# Side-chain swaps in a nanobody against a Lacticaseibacillus Mg2+ and Co2+ transporter

The target was a truncated Mg2+ and Co2+ transporter protein from Lacticaseibacillus.

Target sequence: MITCYQIQKQRNVQVATDDQANWIRVQSPLPQELQTLATKYGLPKTYVDAALDQHENARVEGLNPADDVPGLIVLRYPIEMTNEMGFRQFNTVPLTMILLADRVITVMDHPLQAFDDLAEQKLSPKPEEFALELLWRVLH

Starting nanobody, numbered sequentially rather than by an antibody scheme: EVQLVESGGGLVQAGGSLGLSCSASGLRVRYNIMGWYRQAPGKQREFVARITSGGTLNYADTVKGRFTISRDNAKNTVYLQMNSLKPEDTAVYYCSSEKRFRERYWGQGTLVTVSS

The two are predicted to dock like this:
């Protein structure tokens, strides 16, 4: 599922297409959904693989000023689950953030209430700044 | 290091057409906001056209419908097709790039002269 937002100075607006968005939120994507975005934005294959790999390690790439690739941030986000035996256990899922000049793409194979909440809250309209606000909320 | 090199400027009659190109090195145009600005003699540099990383196009009102920005990601080049040229379009045209974290780069410019 792809949800597109335009983070604006006064309010955040859900928009119909990724063309109009500065935050492209990808939640539990079909493989072709992410591949379509990757082709459109020229995302490196290793970034797409990382976003789809449930066992991907936390890391960053492309954040140096001299880099000529998009920024990549991969985190492991803890989720609580009840197993088939009825016991609580914690698993992790990856959260991938891809930073372009004018937009952020987030990918997670799980619902995230914090992002639902942030979509309704005032954020900086600058992609590099609201990406840090999203990251801060996830790490908290 | 980033370099932007414009070409295609010259003298053209009013009503004519001219195509500009901007070859980039040290960055990939597909990941950046690319644009064209112009500066007429004695005036401030002004926005002409922009193409975003997602391919969204923006134009100054004074050129909308006459100018078309485009890019070729494989050639790492940005274009400005200028049609229905007017004497008021006479200026030095600059290619620009904005990388993430607001790093901006400029070309040296190419002169376009539109004769009446």
């Amino acid at each position: 599922m792809i949800t597109c937002y335009q983070i604006q100075k006064q309010r955040n607006v859900q928009v119909a297409t990724d063309d109009q968005a500065n935050w492209i939120r990808v939640q539990s994507p079909l493989p072709q959904e992410l591949q379509t975005l990757a082709t459109k934005y020229g995302l490196p294959k290793t970034y797409v693989d990382a976003a789809l790999d449930q066992h991907e390690n936390a890391r960053v790439e492309g954040l140096n000023p001299a880099d000529d690739v998009p920024g990549l941030i991969v985190l492991r986000y803890p989720i609580e689950m009840t197993n088939e035996m009825g016991f609580r256990q914690f698993n992790t899922v990856p959260l991938t953030m891809i930073l372009l000049a004018d937009r952020v793409i987030t990918v997670m194979d799980h619902p995230l209430q914090a992002f639902d909440d942030l979509a309704e809250q005032k954020l900086s309209p600058k992609p590099e700044e609201f990406a840090l606000e999203l990251l801060w909320r996830v790490l908290h | 290091e980033v370099q932007l090199v414009e070409s295609g400027g010259g003298l053209v009659q009013a009503g004519g057409s001219l195509g500009l190109s901007c070859s980039a090195s040290g960055l990939r145009v597909r990941y950046n906001i690319m644009g064209w600005y112009r500066q007429a003699p004695g005036k401030q540099r002004e926005f002409v056209a922009r193409i975003t990383s997602g391919g969204t196009l923006n134009y100054a009102d004074t050129v909308k419908g006459r100018f078309t920005i485009s890019r070729d990601n494989a050639k790492n080049t940005v274009y400005l097709q200028m049609n229905s040229l007017k004497p008021e379009d006479t200026a030095v045209y600059y290619c620009s790039s904005e990388k993430r974290f607001r790093e901006r780069y400029w070309g040296q410019g190419t002169l376009v002269t539109v004769s009446s």

All structures and effects on binding described here came from a computer's assessment of the interface, and none was measured.

## R102→Y

Swapping R102 in the binder's CDR3 for tyrosine left predicted binding about level with the starting design, which served as the first reference. The arginine had formed a salt bridge with target E128 while sitting near the like charge of target K126. The tyrosine instead rested against target K126 and E129 and hydrogen-bonded to E129. Giving up both an attraction and a repulsion for neutral contacts may have been an even trade. The swap was not kept.

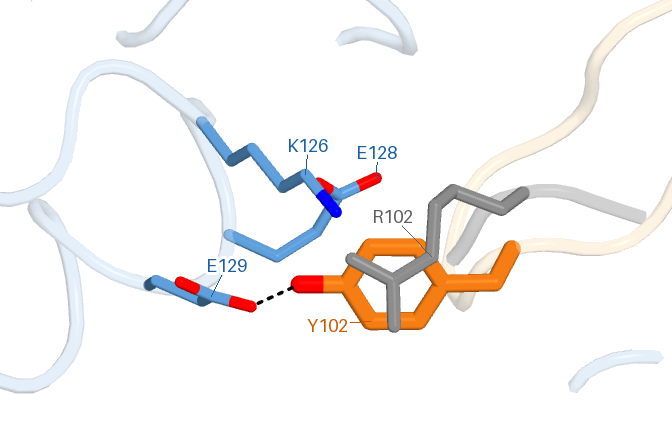
Binder R102→Y beside target K126, E128 and E129, with the old side chain in gray, the new one in orange and target residues in blue. In every panel, a dashed line is a polar contact in that particular model; the description keeps to bonds found in a majority of the models.

## Y31→T

With threonine in place of Y31 in CDR1, the nanobody was predicted to bind far worse. The tyrosine had lain against target G42, D68, V69 and P70 and hydrogen-bonded to the backbone of G42, linking two target loops. The variant could not be placed reliably on the target, so its contacts were unknown. Threonine also carries a hydroxyl, but it probably lacked the reach and broad surface of the ring.

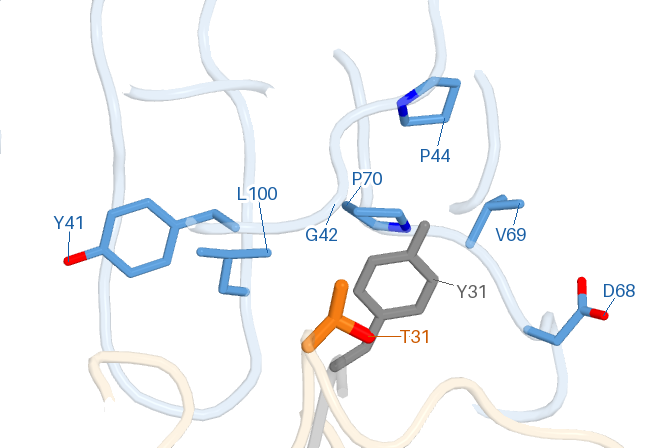
Binder Y31→T among target residues including G42, D68, V69 and P70.

## G54→H

Histidine at CDR2 position 54 was far inferior by the score. The binder's glycine had only grazed target D19, K40, Y41 and R103, and the variant yielded no trustworthy binding geometry. A residue with little contact can still matter: there may have been no room for a ring here, or the loop may have needed a backbone shape that glycine adopts easily.

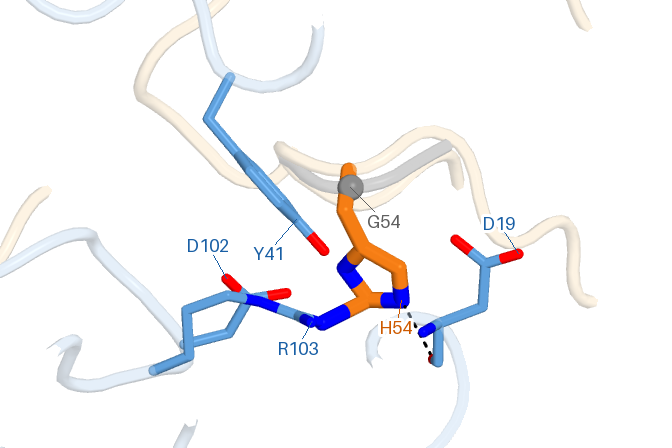
Binder G54→H near target D19, Y41, D102 and R103.

## T52→L

Predicted binding became stronger when T52 in the binder's CDR2 was changed to leucine. Threonine had hardly reached target D102 and R103, whereas leucine settled against D102. Farther away, binder R28 gained backbone-mediated hydrogen bonds with target D68, binder R30 bonded to the backbone of target T39, and binder R102 no longer sat close to target K126.

The longer side chain may have filled a gap and shifted how the nanobody was seated. This variant became the reference.

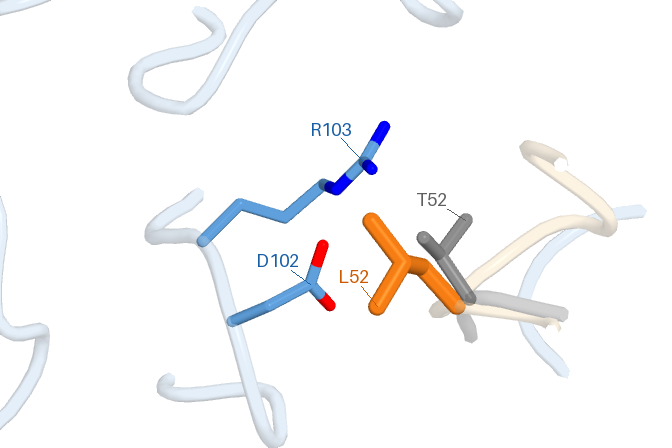
Binder T52→L next to target D102 and R103.

## S53→R

Arginine at the neighboring CDR2 position made predicted binding much weaker. In the reference, binder S53 nestled against target Y41, L100 and R103 and hydrogen-bonded to target D102 through both its side chain and its backbone. No dependable arrangement of the complex emerged with arginine. A positive charge might seem a good match for D102, but this enclosed spot probably could not hold so long a side chain.

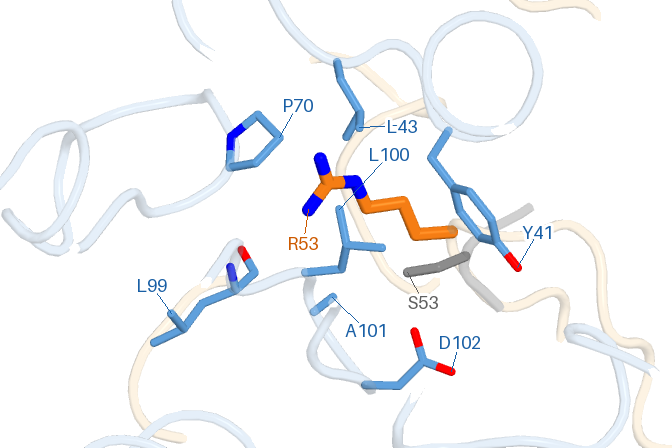
Binder S53→R laid onto the reference's pose, with target residues including Y41, L100, A101 and D102.

## S53→A

Trimming the same serine to alanine gave a variant predicted to bind far worse than the reference. The backbone hydrogen bond to target D102 survived, but the side-chain bond disappeared, along with the contacts with target Y41, L100 and R103. Binder R28 and N32 also lost hydrogen bonds to target D68, although binder Y31 gained contact with it. Alanine apparently removed what the hydroxyl provided and offered nothing in exchange.

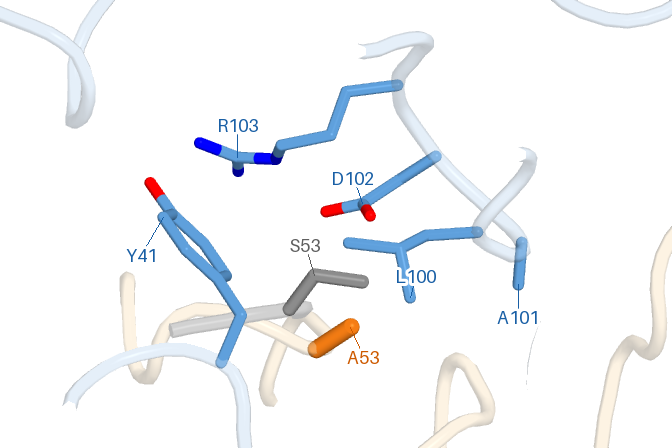
Binder S53→A with target Y41, L100, A101, D102 and R103.

## E98→N

The swap of E98 to asparagine in the binder's CDR3 was inferior by the score. Both side chains merely brushed target A101, so the local contacts did not explain the drop. Elsewhere, binder L52 lost its contact with target D102 and binder T56 lost a hydrogen bond to target R103, which suggested an indirect effect on loop position.

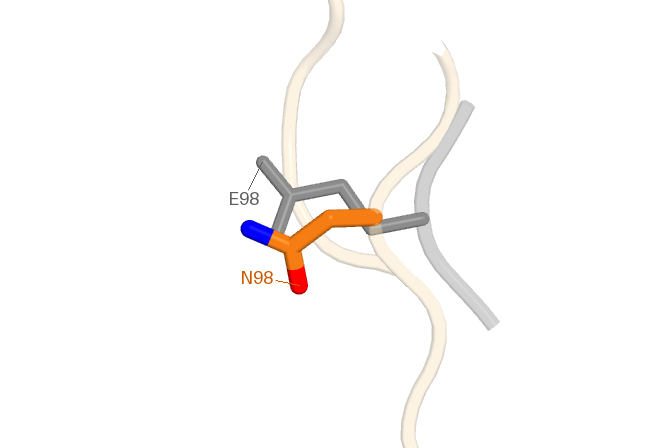
Binder E98→N, with no target residue close enough to be drawn.

## R100→Q

Replacing R100 in the binder's CDR3 with glutamine weakened predicted binding sharply. Arginine had stretched along target L99, L100 and A101 and hydrogen-bonded to the backbones of target G62, V69 and L99. Glutamine lay along the same stretch but bonded only to the backbone of L100, and binder R28 and N32 lost hydrogen bonds to target D68.

Arginine's tip can donate hydrogen bonds to several backbone carbonyls at once. The shorter amide probably could not tie these separate segments together.

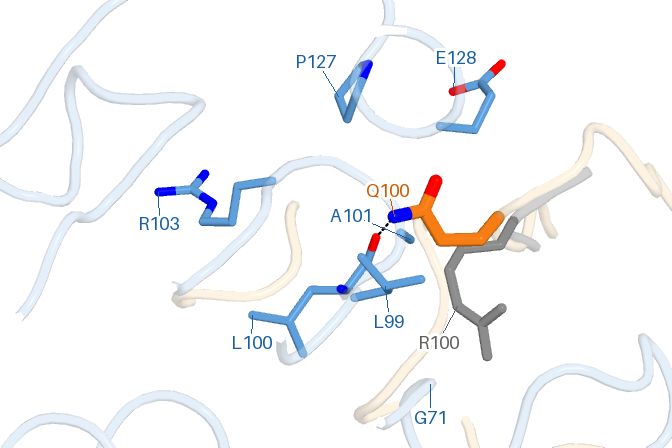
Binder R100→Q with target residues including G71, L99, L100 and A101.

## K99→E

A charge reversal at CDR3 position 99 left the binder far inferior by the score. Lysine had made a salt bridge with target D68, while glutamate leaned on target P65 instead. Binder R28 also lost its salt bridge and hydrogen bonds with D68, and new contacts from binder Y31 did not make up the difference. A likely cause was the added negative charge beside the target's acidic D67 and D68.

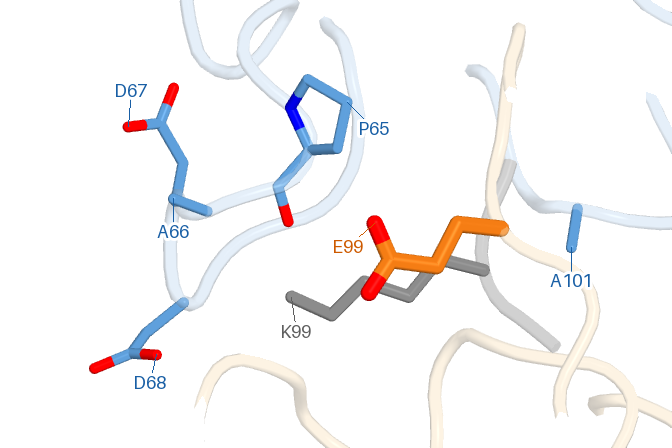
Binder K99→E near target P65, A66, D67, D68 and A101.

## L52→D

Aspartate in place of the binder's L52 made no appreciable difference to predicted binding. Leucine's contact with target D102 gave way to a salt bridge with target R103, at the price of a like charge near D102. Binder Y31 and S53 gained hydrogen bonds, while binder R28 and N32 lost theirs to target D68. These changes seemed to cancel, and leucine stayed in the reference.

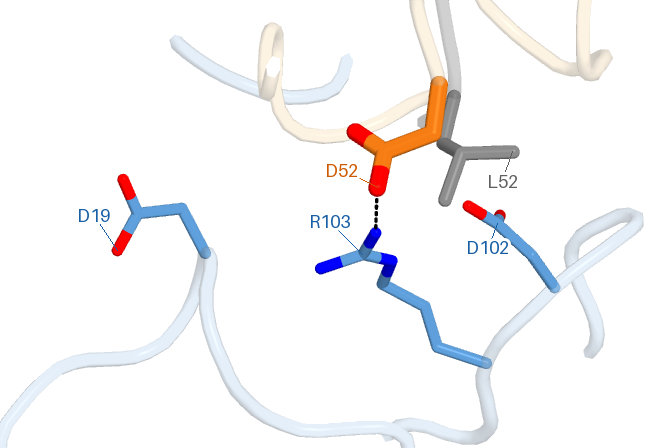
Binder L52→D beside target D19, D102 and R103.

## R28→N

The variant with asparagine at CDR1 position 28 was predicted to bind about as well as the reference. Binder R28 had engaged target D68 through a salt bridge, close packing and hydrogen bonds. Asparagine retained only the bond made by its own backbone. Despite its many contacts, the arginine side chain apparently added little, perhaps because water competes well for charged groups at a surface. The swap was not carried forward.

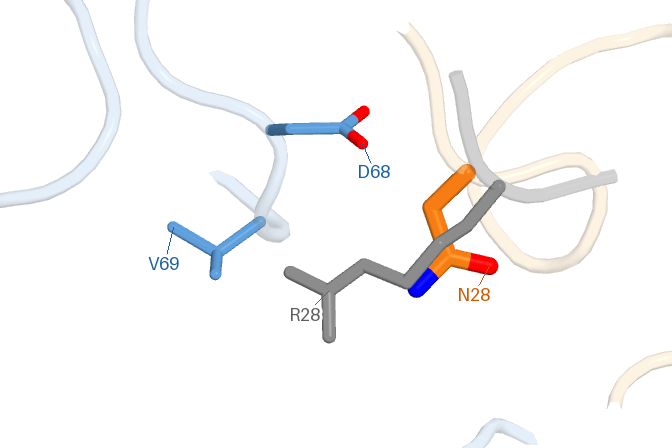
Binder R28→N next to target D68 and V69.

## L27→F

Changing L27 in the binder's CDR1 to phenylalanine produced a near tie by the score. Either residue only skimmed target D68. Binder Y31 and R100 picked up contacts with target D68 and P70, respectively, while binder N32 lost its hydrogen bond to D68. The larger ring seemed to find little to engage at this edge of the interface, and L27 remained.

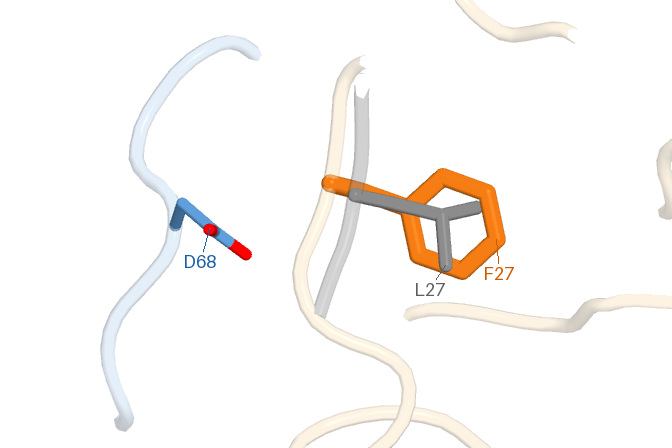
Binder L27→F near target D68.

## K99→N

With asparagine at CDR3 position 99, the nanobody was predicted to bind better. Lysine's salt bridge with target D68 was gone, and asparagine made only glancing contact with target D68 and A101. The new contacts arose farther along the loop: binder F101 moved from target E128 to L63, while binder R102 came to rest against E128 and hydrogen-bonded to the backbone of target A101.

A small neutral residue may have let CDR3 settle more favorably. Since the salt bridge proved dispensable, the earlier drop with glutamate more likely reflected its negative charge. This variant, carrying T52→L and K99→N, became the reference.

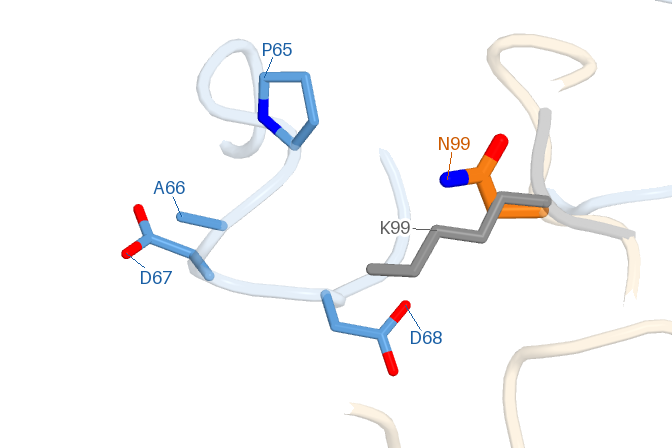
Binder K99→N with target P65, A66, D67 and D68.

## R100→N

Predicted binding was far weaker with asparagine at binder position 100. It still touched target L100 and A101 and bonded to the backbones of L99 and A101, but arginine's bonds to target G62 and V69 were lost. Binder S53 and R102 also lost packing against target Y41 and E128, respectively. As with glutamine, bonds to the nearby segment did not seem to substitute for arginine's reach.

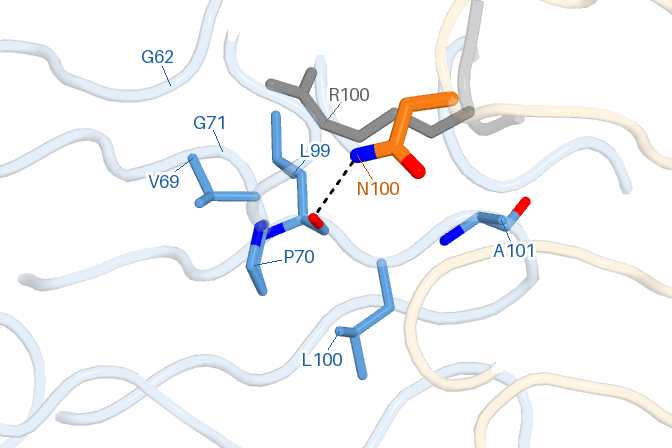
Binder R100→N among target residues including G62, V69, L99, L100 and A101.

## Y31→S

Serine at CDR1 position 31 was predicted to bind worse than the reference's tyrosine. The binder lost its hydrogen bond to the backbone of target G42 and its packing against G42, V69 and P70, leaving serine in faint contact with target D68 and A101. Together with the threonine variant, this suggested that a hydroxyl on a short side chain could not stand in for tyrosine.

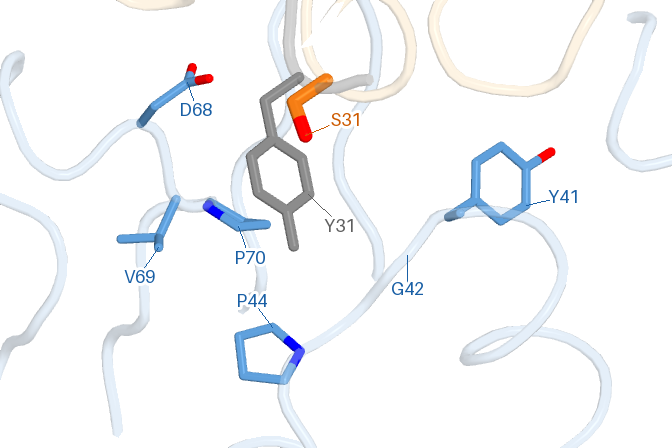
Binder Y31→S with target residues including G42, D68, V69 and P70.

## F101→M

Exchanging F101 in the binder's CDR3 for methionine weakened predicted binding. The ring had covered target L63 and P65. Methionine kept P65 but turned from L63 to target E128, and binder R102 lost its salt bridge and packing with E128. New contacts from binder Y31, N99 and R100 did not compensate. The rigid ring may have both suited the nonpolar patch and left E128 free for R102.

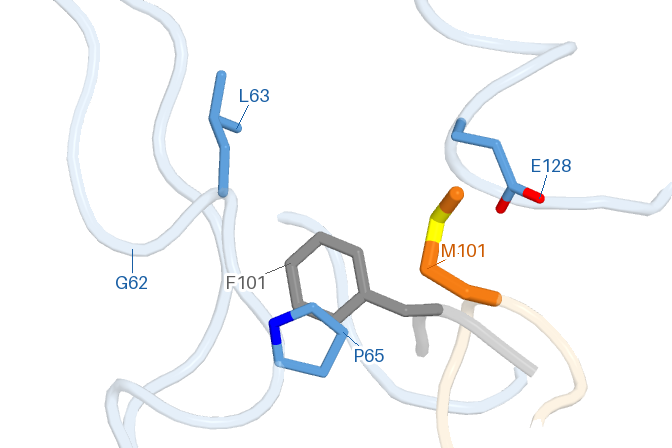
Binder F101→M near target G62, L63, P65 and E128.

## S53→I

Isoleucine at CDR2 position 53 left predicted binding essentially unchanged. It lacked serine's side-chain hydrogen bond to target D102, but kept the backbone bond and fitted against target Y41, A101 and D102. Binder L52 and T56 lost their contacts with target D102 and R103, respectively.

The hydroxyl was therefore not indispensable. Isoleucine's packing plausibly replaced it, whereas alanine offered too little and arginine was too long. Serine was retained.

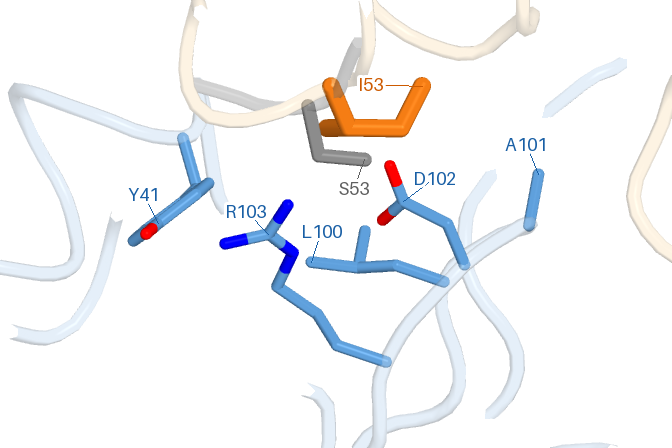
Binder S53→I beside target Y41, L100, A101, D102 and R103.

## R100→Y

By the score, tyrosine at binder position 100 was far inferior to arginine. It reached the backbone of target G62 and lay against target L63, G71 and L99, but gave up the bond to V69 and the contacts with L100 and A101. Binder S53 and T56 also lost contacts with target Y41 and R103. Length and bulk appeared insufficient without arginine's positive charge and multiple hydrogen-bond donors.

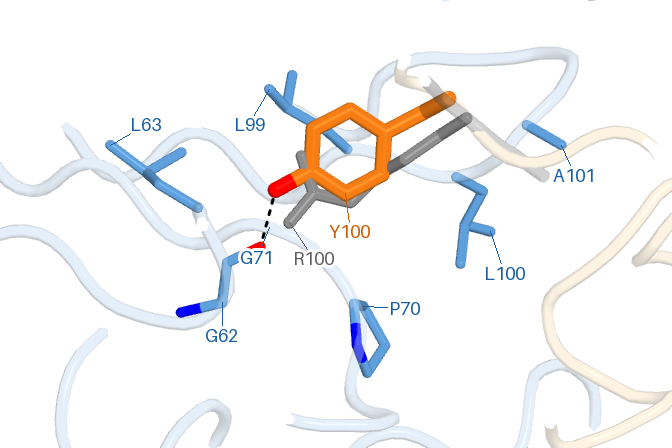
Binder R100→Y among target residues including G62, L63, G71 and L99.

## The design with T52→L and K99→N

The best design overall carried T52→L and K99→N. It was predicted to bind far better than the starting nanobody, and its interface was modelled with confidence.

Final sequence: EVQLVESGGGLVQAGGSLGLSCSASGLRVRYNIMGWYRQAPGKQREFVARILSGGTLNYADTVKGRFTISRDNAKNTVYLQMNSLKPEDTAVYYCSSENRFRERYWGQGTLVTVSS

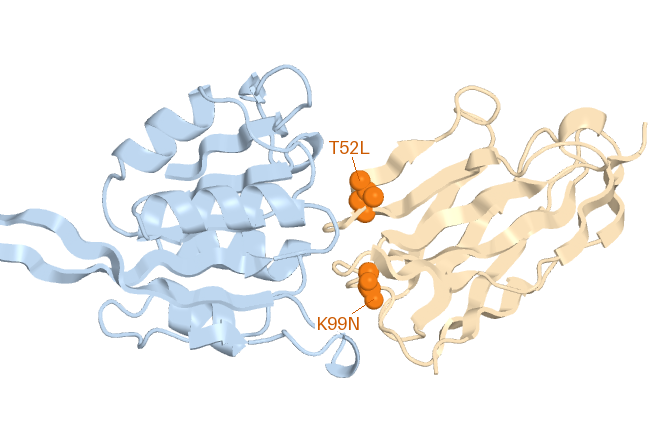
The whole final complex, with the target in pale blue, the binder in pale orange and the side chains of L52 and N99 as orange spheres.

## What this target wanted from a binder

The predictions favored anchors that combined packing with hydrogen bonds to the target's backbone. Binder R100 reached target G62 and V69 while lying along L99 to A101, and neither an amide nor tyrosine replaced it. Binder Y31 spanned target G42, V69 and P70, where small hydroxyl residues fell short. At binder position 101, phenylalanine suited target L63 and P65 better than methionine did.

In CDR2, the predictions favored a close fit around target D102 and R103: leucine or aspartate at binder position 52, serine or isoleucine at 53, and glycine over histidine at 54. In CDR3, they favored keeping E98 and placing neutral asparagine at 99. Binder positions 27, 28 and 102 each tolerated the one swap tried, so an apparent salt bridge was a poor guide to importance.

By these predictions, the changes to avoid were replacing either anchor, putting arginine or alanine at binder position 53, crowding position 54, and placing a negative charge at position 99 near target D67 and D68.